The target was a bis(5'-nucleosyl)-tetraphosphatase (asymmetrical) from the DPANN group, or possibly one domain of it: MKYEKSSGAIIFRIEKGEPFYLLLYGPSYWGFSKGQIEKSEGEEQTAIREAQEESGLKIEILKGFKEKIKYMYKLNGELISKQVVFFVAKTNDKKVKISKEHEDFKWVSLPEALQLMKHKNQKEILKKADKFIRQWTKQKRLE

The starting binder was a nanobody of 113 residues: EVQLVESGGGVVQPGGSLRLSCVASRIISRRISMAWYRQTPGNQRDWLATIDRRDNTFYADSVKGRFTVSRDNAKNTVYLQMNSLRPEDTALYYCRDYNDGYWGQGTLVTVSS

Predicted complex (target, then binder):
């Protein structure tokens, strides 16, 4: 069994006082920005680099959110155990330039994202991120 | 730049129907994904329905079965057919594109006896 470790970010921006989330369409499904951690990179550095590579966006990772999913898949007859660490990150950029690996992107509200996404574990992480962002937004207004 | 203009709002009795239109100025050839939202005073804009580039449709639970989104590519127009309207559907209705995040100015729907 082989092991892979990736990192990514649930990227959001605020529109009309509400969070909207970036989803990228790869082959067959909508998901978050993520990629494999390179030898000389930390988890946050990976998430920032992948956001730039996959979407062209500069992001700021918010402190206090770090969630992990694990799953297994087969590649060339080999079983792979994969772990993905997700952060939450804001961006002030509007213009997305998707990489060749993706076919489309959308900025969506939480209810719409939940209708678009297939994987239960990604939906659950997004719900946690939305709760965190709403709490983070309330705290910023008090400061 | 895309300009989005909503129309078709008005006053209707409970149980009635309205059809809203959203006209996009230039970019229909890109087959933009479009969504309908609504807003009551003091509240956030709530997502209602989406039509994507391939004409797949998605609905919020609160309107599923009552509202239908559709598109007429020849007219650069997206529609929201609203049936079985209720007083709680009273709101300002907006259309929004997904890629650049443009919003229309809104069209008012009032459901009142």
């Amino acid at each position: 069994m082989k092991y892979e470790k990736s990192s990514g970010a649930i990227i959001f921006r605020i529109e009309k006082g509400e969070p909207f989330y970036l989803l990228l369409y790869g082959p067959s499904y909508w998901g978050f920005s993520k990629g494999q951690i390179e030898k000389s990179e930390g988890e946050e550095q990976t998430a920032i680099r992948e956001a730039q590579e996959e979407s062209g966006l500069k992001i700021e990772i918010l402190k206090g959110f770090k969630e992990k999913i694990k799953y297994m898949y087969k590649l060339n007859g080999e079983l792979i155990s994969k772990q993905v660490v997700f952060f939450v990150a804001k961006t002030n950029d509007k213009k997305v330039k998707i990489s060749k690996e993706h076919e489309d992107f959308k900025w969506v509200s939480l209810p719409e994202a939940l209708q678009l996404m297939k994987h239960k574990n990604q939906k659950e992480i997004l719900k946690k991120a939305d709760k965190f962002i709403r709490q983070w937004t309330k705290q910023k207004r008090l400061e | 730049e895309v300009q989005l203009v909503e129309s078709g709002g008005g006053v209707v009795q409970p149980g009635g129907s309205l059809r809203l239109s959203c006209v996009a100025s230039r970019i229909i050839s890109r087959r933009i994904s479009m969504a309908w939202y609504r807003q009551t005073p003091g509240n956030q804009r709530d997502w209602l329905a989406t039509i994507d580039r391939r004409d797949n449709t998605f609905y919020a639970d609160s309107v599923k079965g009552r509202f239908t989104v559709s598109r007429d590519n020849a007219k650069n127009t997206v529609y929201l057919q609203m049936n079985s309207l209720r007083p709680e559907d009273t709101a300002l209705y907006y259309c929004r594109d997904y890629n650049d995040g443009y919003w229309g100015q809104g069209t008012l729907v009032t459901v009142s006896s």

The site comprised two stretches of target strand, around Arg13 to Phe20 and Asp104 to Val108, nearby loops, and a helical patch from Pro111 to Leu116. The nanobody met it with its framework and its CDR2 and CDR3 loops. Residues are numbered sequentially along each chain, without an antibody numbering scheme. All structures and changes in binding described here were computed, and none was measured in a laboratory. Each trial edited the best design so far, called the current lead.

## Trial 1: Arg96

The first edit was arginine 96 to glutamine, in CDR3. The arginine formed a salt bridge with the target's Glu15, rested against Phe20 and hydrogen-bonded to the Trp107 backbone, despite the like charge of Arg13 nearby. The edit was predicted to destabilize the complex severely and was discarded. No reliable binding mode emerged, probably because the shorter, neutral glutamine could not bridge these partners.

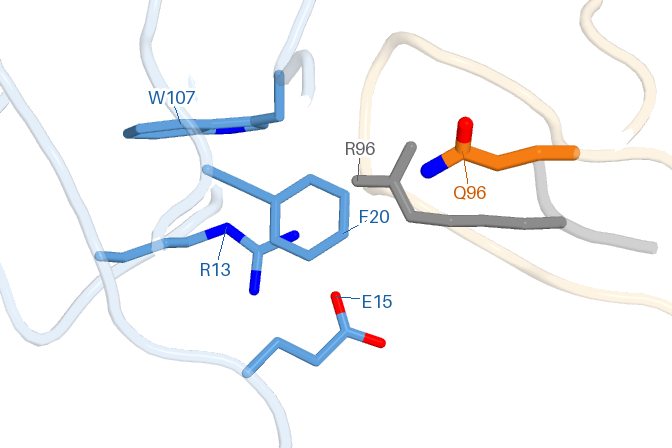
Arginine 96 to glutamine near target Arg13, Glu15, Phe20 and Trp107, with the old side chain gray, the new one orange and target residues blue. Throughout, dashed lines are the polar contacts of just the one model drawn; the discussion ignores those that don't recur across predictions.

## Trial 2: Arg53

In CDR2, arginine 53, which formed a salt bridge with the target's Asp104, was changed to lysine. Predicted stability was essentially unchanged, so arginine stayed. Lysine touched Asp104 without the salt bridge, suggesting that this ion pair contributed little.

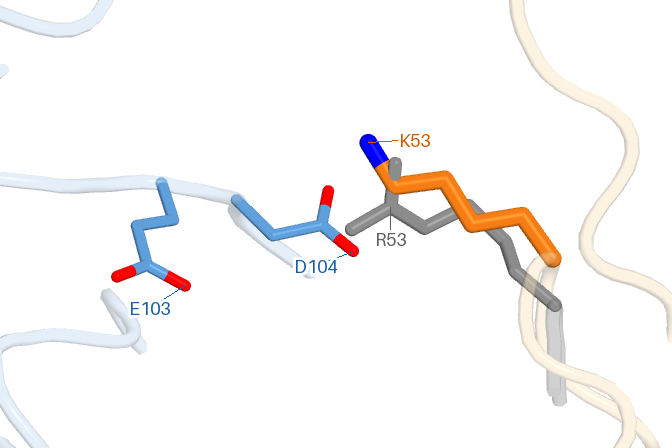
Arginine 53 to lysine beside target Glu103 and Asp104.

## Trial 3: Phe58

Phenylalanine 58, a CDR2 residue lying against the target's Leu116, became tyrosine. The edit was predicted to be neutral and was not kept. The ring still met Leu116, and new contacts elsewhere, including a salt bridge from binder Asp100 to target Lys95, brought no evident benefit.

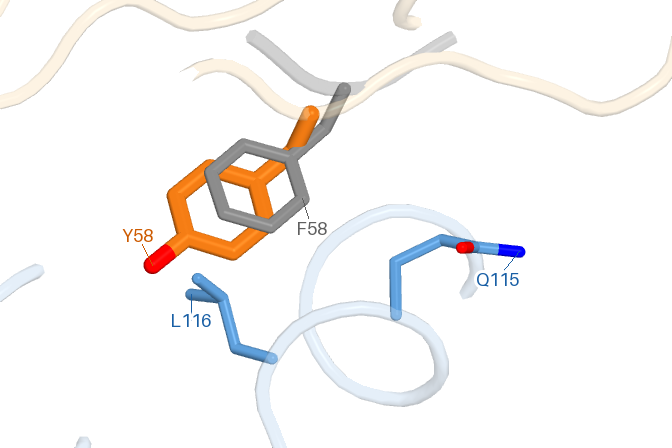
Phenylalanine 58 to tyrosine near target Gln115 and Leu116.

## Trial 4: Asn99

Asparagine 99 in CDR3 touched the target's Phe105 and hydrogen-bonded to its backbone. Changing it to tyrosine was predicted to stabilize the complex greatly, and this design became the current lead. Tyrosine lay against both Asp104 and Phe105 and hydrogen-bonded to Asp104, while the backbone of binder Tyr59 gained a bond to target Gln115. A broad ring with a polar tip probably suited this pairing of acidic and aromatic neighbors.

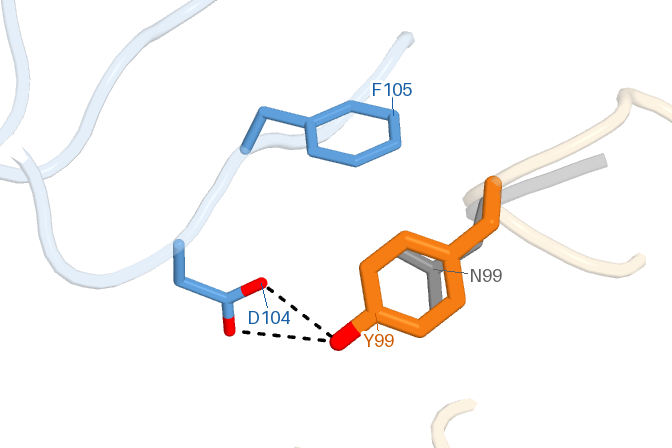
Asparagine 99 to tyrosine against target Asp104 and Phe105.

## Trial 5: Arg96

Arginine 96, the partner of the target's Glu15, Phe20 and Trp107, was changed to aspartate. A large predicted destabilization ruled the edit out, and the binder could not be placed with confidence. Aspartate might have complemented target Arg13, but it probably lacked the reach and would have repelled Glu15.

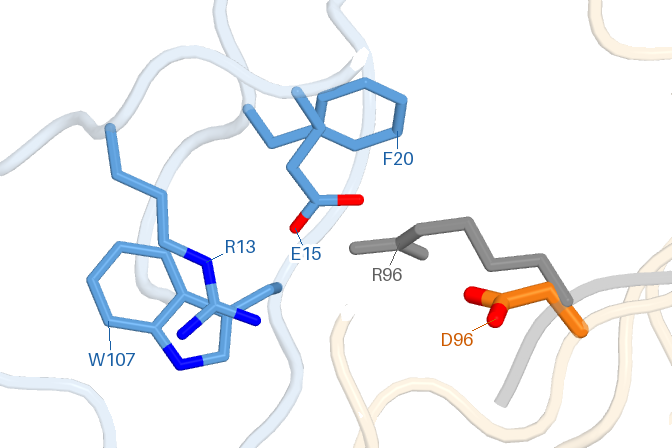
Arginine 96 to aspartate, laid onto the earlier design's pose, with target Arg13, Glu15, Phe20 and Trp107.

## Trial 6: Asp52 and Tyr98

This trial combined aspartate 52 to glutamate in CDR2 with tyrosine 98 to tryptophan in CDR3. The aspartate grazed the target's Lys106. The tyrosine contacted Lys106 and Val108, hydrogen-bonded to Glu112 and paired its backbone with that of Trp107. Together the edits were predicted to destabilize the complex strongly, and both were dropped.

Glu52 gained a salt bridge to target Lys106 but approached the like-charged Asp104. Trp98 kept the backbone pairing but lost target Val108 and Glu112. Repulsion, bulk or both could have been responsible.

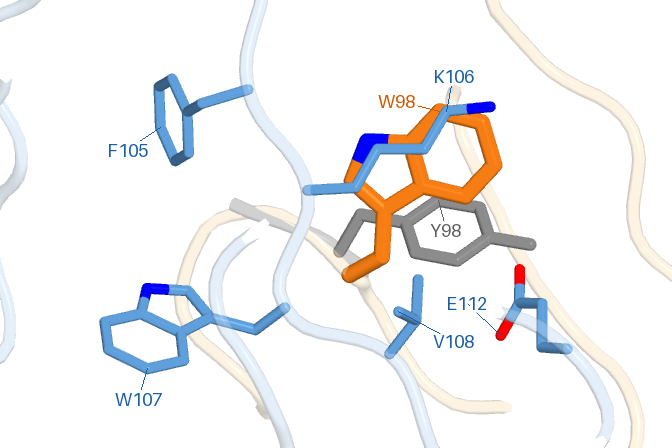
Tyrosine 98 to tryptophan with target Phe105, Lys106, Trp107, Val108 and Glu112.

## Trial 7: Tyr59 and Gly101

Tyrosine 59 in CDR2, whose backbone bonded to the target's Gln115, became glutamate. Glycine 101 in CDR3, at the fringe of target Arg13 and Glu15, became phenylalanine. The pair was predicted to be strongly destabilizing and was rejected.

Glu59 lost the backbone bond. Phe101 contacted target Arg13, Glu15, Phe20 and Trp107, but the salt bridges from binder Arg96 to Glu15 and binder Arg54 to Glu103 disappeared. The ring may have crowded Arg96, although neither edit was tested alone.

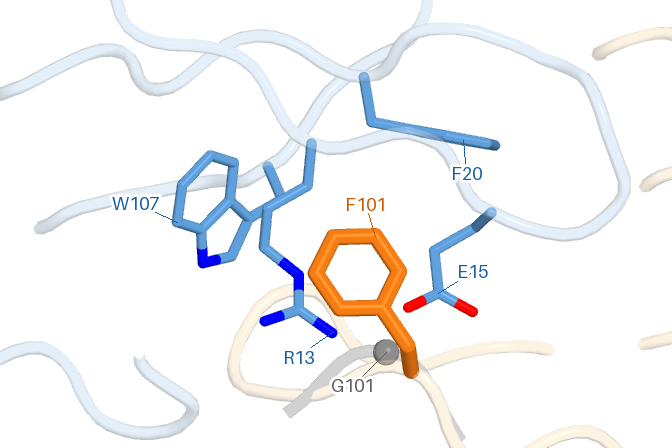
Glycine 101 to phenylalanine among target Arg13, Glu15, Phe20 and Trp107.

## Trial 8: Tyr59 and Tyr99

The edits were tyrosine 59 to glycine and tyrosine 99 to phenylalanine. The former residue bonded to the target's Gln115 through its backbone, and the latter engaged Asp104 and Phe105. Predicted stability fell sharply, so the current lead stood. Gly59 retained its bond, whereas Phe99 lost target Asp104 and only brushed Phe105. The missing hydroxyl was a plausible cause, though glycine could also have loosened CDR2.

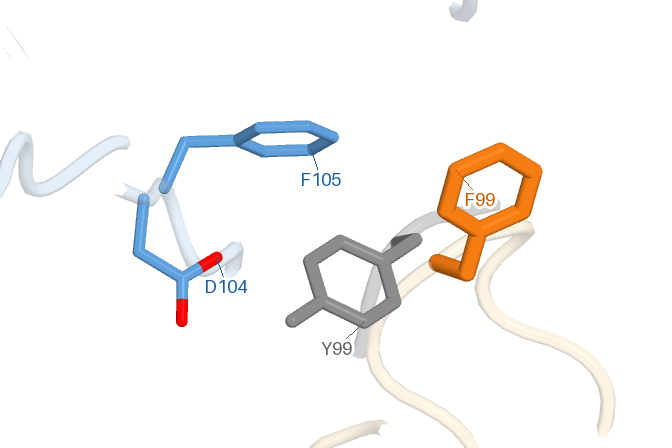
Tyrosine 99 to phenylalanine beside target Asp104 and Phe105.

## Trial 9: Tyr99

Tyrosine 99, which covered the target's Asp104 and Phe105, was changed to aspartate. This was predicted to destabilize the complex markedly and was not adopted. Aspartate made only glancing contact with target Lys94 and Phe105. It offered neither a ring nor a hydrogen-bond donor, and its charge was probably unwelcome near Asp104.

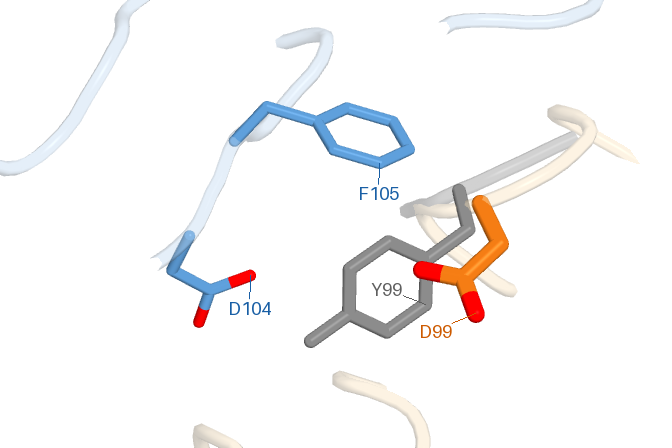
Tyrosine 99 to aspartate beside target Asp104 and Phe105.

## Trial 10: Arg96

Arginine 96 to methionine placed a long, nonpolar side chain where the binder met the target's Glu15, Phe20 and Trp107. The predicted destabilization was large, and arginine was retained. No dependable pose was found. Taken with glutamine and aspartate, this suggested that the position needed arginine's charged, hydrogen-donating tip as well as its length.

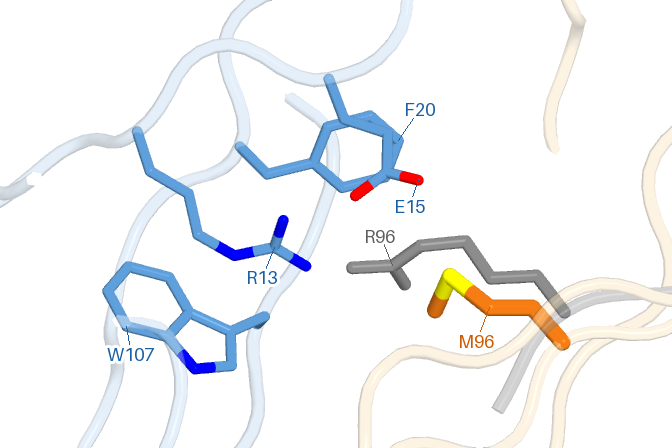
Arginine 96 to methionine with target Arg13, Glu15, Phe20 and Trp107.

## Trial 11: Tyr98

Tyrosine 98, whose side chain touched the target's Lys106, Val108 and Glu112, became asparagine. The edit was predicted to stabilize the complex and entered the current lead. Asparagine kept only the backbone pairing with target Trp107, but binder Arg96 now rested on Trp107 and the backbone of binder Asp100 bonded to target Arg13. Removing the ring may have let CDR3 settle better.

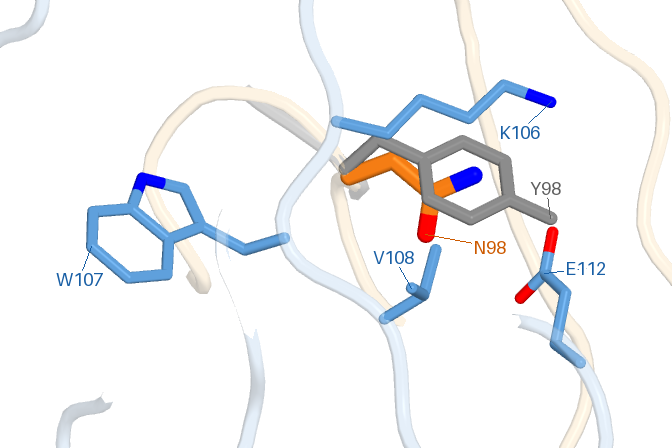
Tyrosine 98 to asparagine with target Lys106, Trp107, Val108 and Glu112.

## Trial 12: Ser33 and Asp100

Serine 33 in CDR1, which skimmed the target's Lys106, became tyrosine. Aspartate 100 in CDR3, with a salt bridge to target Lys95 and a backbone bond to Arg13, became glutamate. The combination was predicted to destabilize the complex and was set aside.

Tyr33 reached target Trp30, Asp104 and Lys106, and Glu100 preserved both polar links. However, binder Arg54 lost its salt bridge to target Glu103, and binder Arg96 no longer rested on Trp107. Either larger side chain might have shifted the fit.

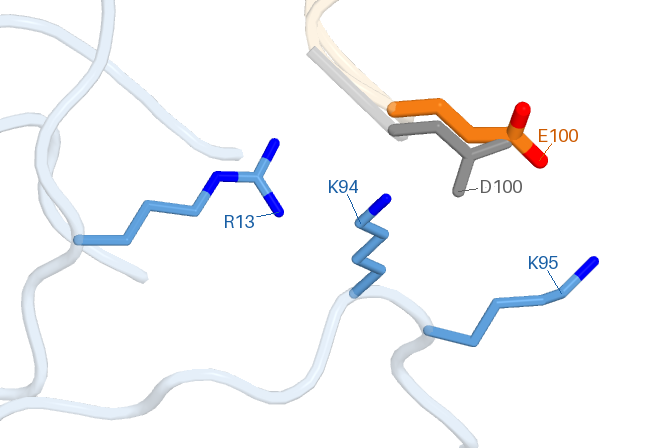
Aspartate 100 to glutamate near target Arg13, Lys94 and Lys95.

## Trial 13: Thr50

Threonine 50 in CDR2 touched and hydrogen-bonded to the target's Glu112. Changing it to lysine was predicted to destabilize the complex heavily, so threonine remained. The binding mode became uncertain. Although opposite in charge to Glu112, lysine may have been too long for the space or repelled by target Lys106.

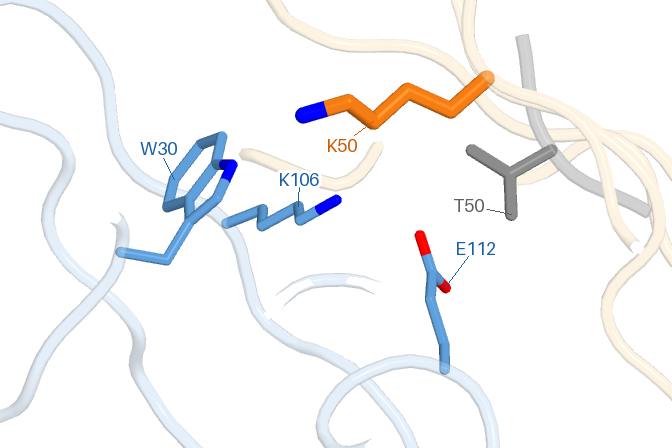
Threonine 50 to lysine near target Trp30, Lys106 and Glu112.

## Trial 14: Arg53 and Asn98

Arginine 53 to serine accompanied asparagine 98 to glutamate. The arginine bonded to the target's Glu103 backbone and Asp104 side chain, while the asparagine paired with Trp107 through its backbone. A more stable complex was predicted, and both edits were carried forward.

Ser53 scarcely reached target Asp104. Glu98 kept the backbone pairing and formed a salt bridge with target Lys106, though close to the like-charged Glu112. Binder Tyr37 also gained a hydrogen bond to target Ser109. These new bonds may have helped, but neither edit could be credited separately.

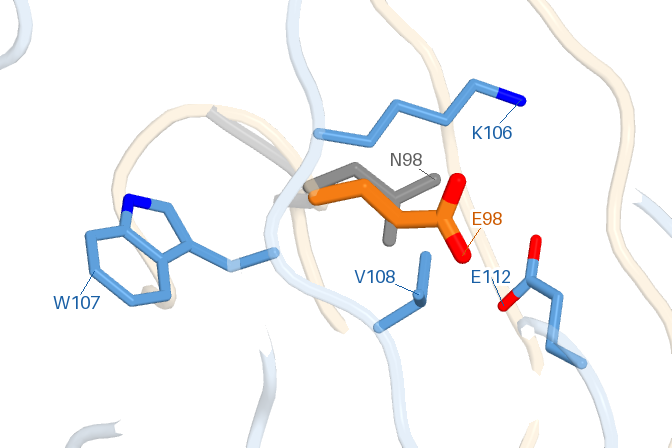
Asparagine 98 to glutamate with target Lys106, Trp107, Val108 and Glu112.

## Trial 15: Phe58

Phenylalanine 58, still against the target's Leu116, became proline. Predicted stability hardly moved, and the edit was not kept. Proline lost Leu116 and only grazed target Glu112 and Gln115, while binder Asp52 gained a salt bridge to target Lys106. The ring's contact was apparently dispensable or compensated.

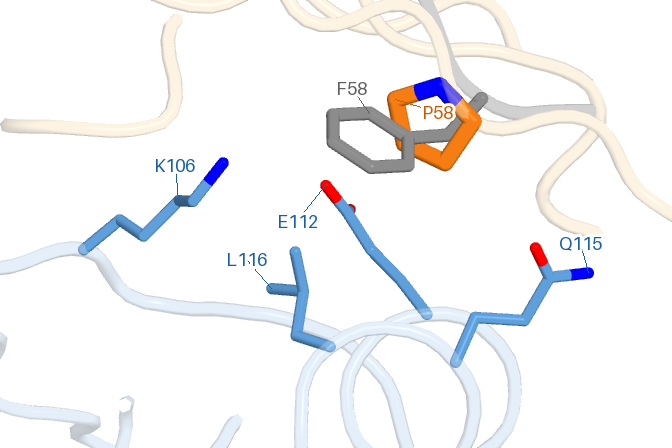
Phenylalanine 58 to proline near target Lys106, Glu112, Gln115 and Leu116.

## Trial 16: Ser33 and Tyr99

Serine 33, at the edge of the target's Lys106, became isoleucine, and tyrosine 99, on target Asp104 and Phe105, became methionine. The pair was predicted to destabilize the complex severely and was abandoned. No credible pose remained. Losing the tyrosine was a likely cause, given Trial 9, but isoleucine could have contributed.

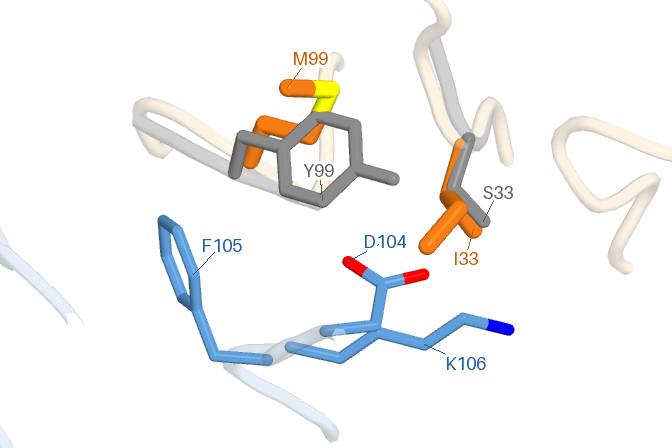
Tyrosine 99 to methionine and serine 33 to isoleucine, laid onto the earlier design's pose, with target Asp104, Phe105 and Lys106.

## Trial 17: Thr50

Threonine 50, hydrogen-bonded to the target's Glu112, was shortened to alanine. No appreciable change in stability was predicted, and the current lead was retained. Alanine gave up the bond and nearly all contact with Glu112. Set beside the lysine result, this suggested that small size mattered more than the hydroxyl.

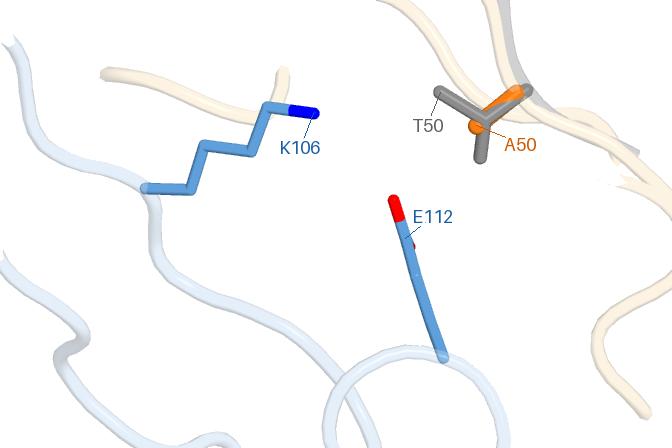
Threonine 50 to alanine near target Lys106 and Glu112.

## Trial 18: Glu98

Glutamate 98, salt-bridged to the target's Lys106 and close to Glu112, became glutamine. The complex was predicted to be about as stable as before, so glutamate stayed. Glutamine kept the backbone pairing with target Trp107, touched Lys106 and hydrogen-bonded to Glu112, while binder Tyr37 lost its bond to target Ser109. Relief from repulsion may have offset the lost salt bridge.

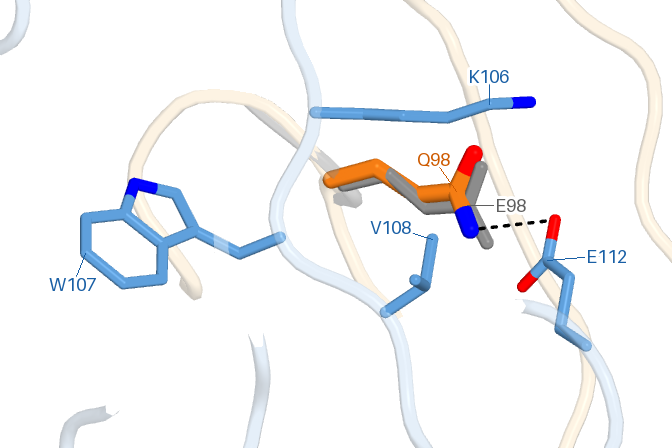
Glutamate 98 to glutamine with target Lys106, Trp107, Val108 and Glu112.

## The resulting design

The best design came from Trial 14 and was predicted, with a confidently modelled interface, to form a far more stable complex than the starting nanobody. Its net edits were arginine 53 to serine, tyrosine 98 to glutamate and asparagine 99 to tyrosine.

Final sequence: EVQLVESGGGVVQPGGSLRLSCVASRIISRRISMAWYRQTPGNQRDWLATIDSRDNTFYADSVKGRFTVSRDNAKNTVYLQMNSLRPEDTALYYCRDEYDGYWGQGTLVTVSS

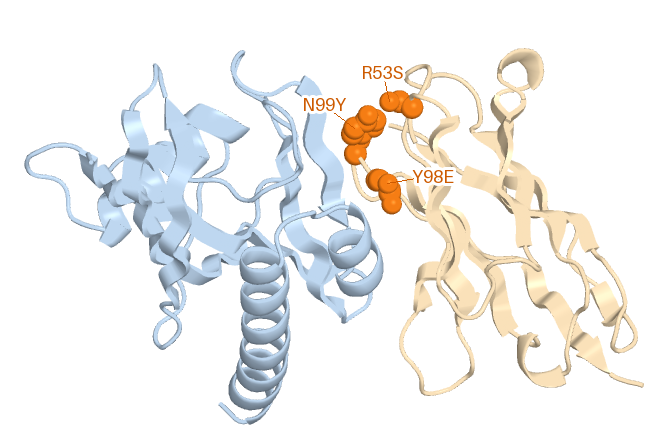
The whole final complex, with the target pale blue, the binder pale orange and side chains that differ from the start as orange spheres.

The predictions favored an interface carried by CDR3. They called for arginine at 96, spanning target Glu15, Phe20 and the Trp107 backbone, and tyrosine at 99, covering target Asp104 and Phe105. At 98 they preferred a polar, nonaromatic residue, charged or neutral, with its backbone paired to target Trp107. Position 50 appeared to need a small side chain, whereas 53 and 58 were more permissive. Framework Tyr37, Trp47 and Trp103 provided aromatic contacts around target Phe20 and the helix, but were never varied.

The predictions argued against replacing Arg96 or Tyr99 and against lysine at 50. Less certainly, because those edits came in pairs, they disfavored added bulk at 33, 98 and 101. Extra contacts were no sure route to better predicted binding, particularly when the existing contacts of Arg96 were disturbed.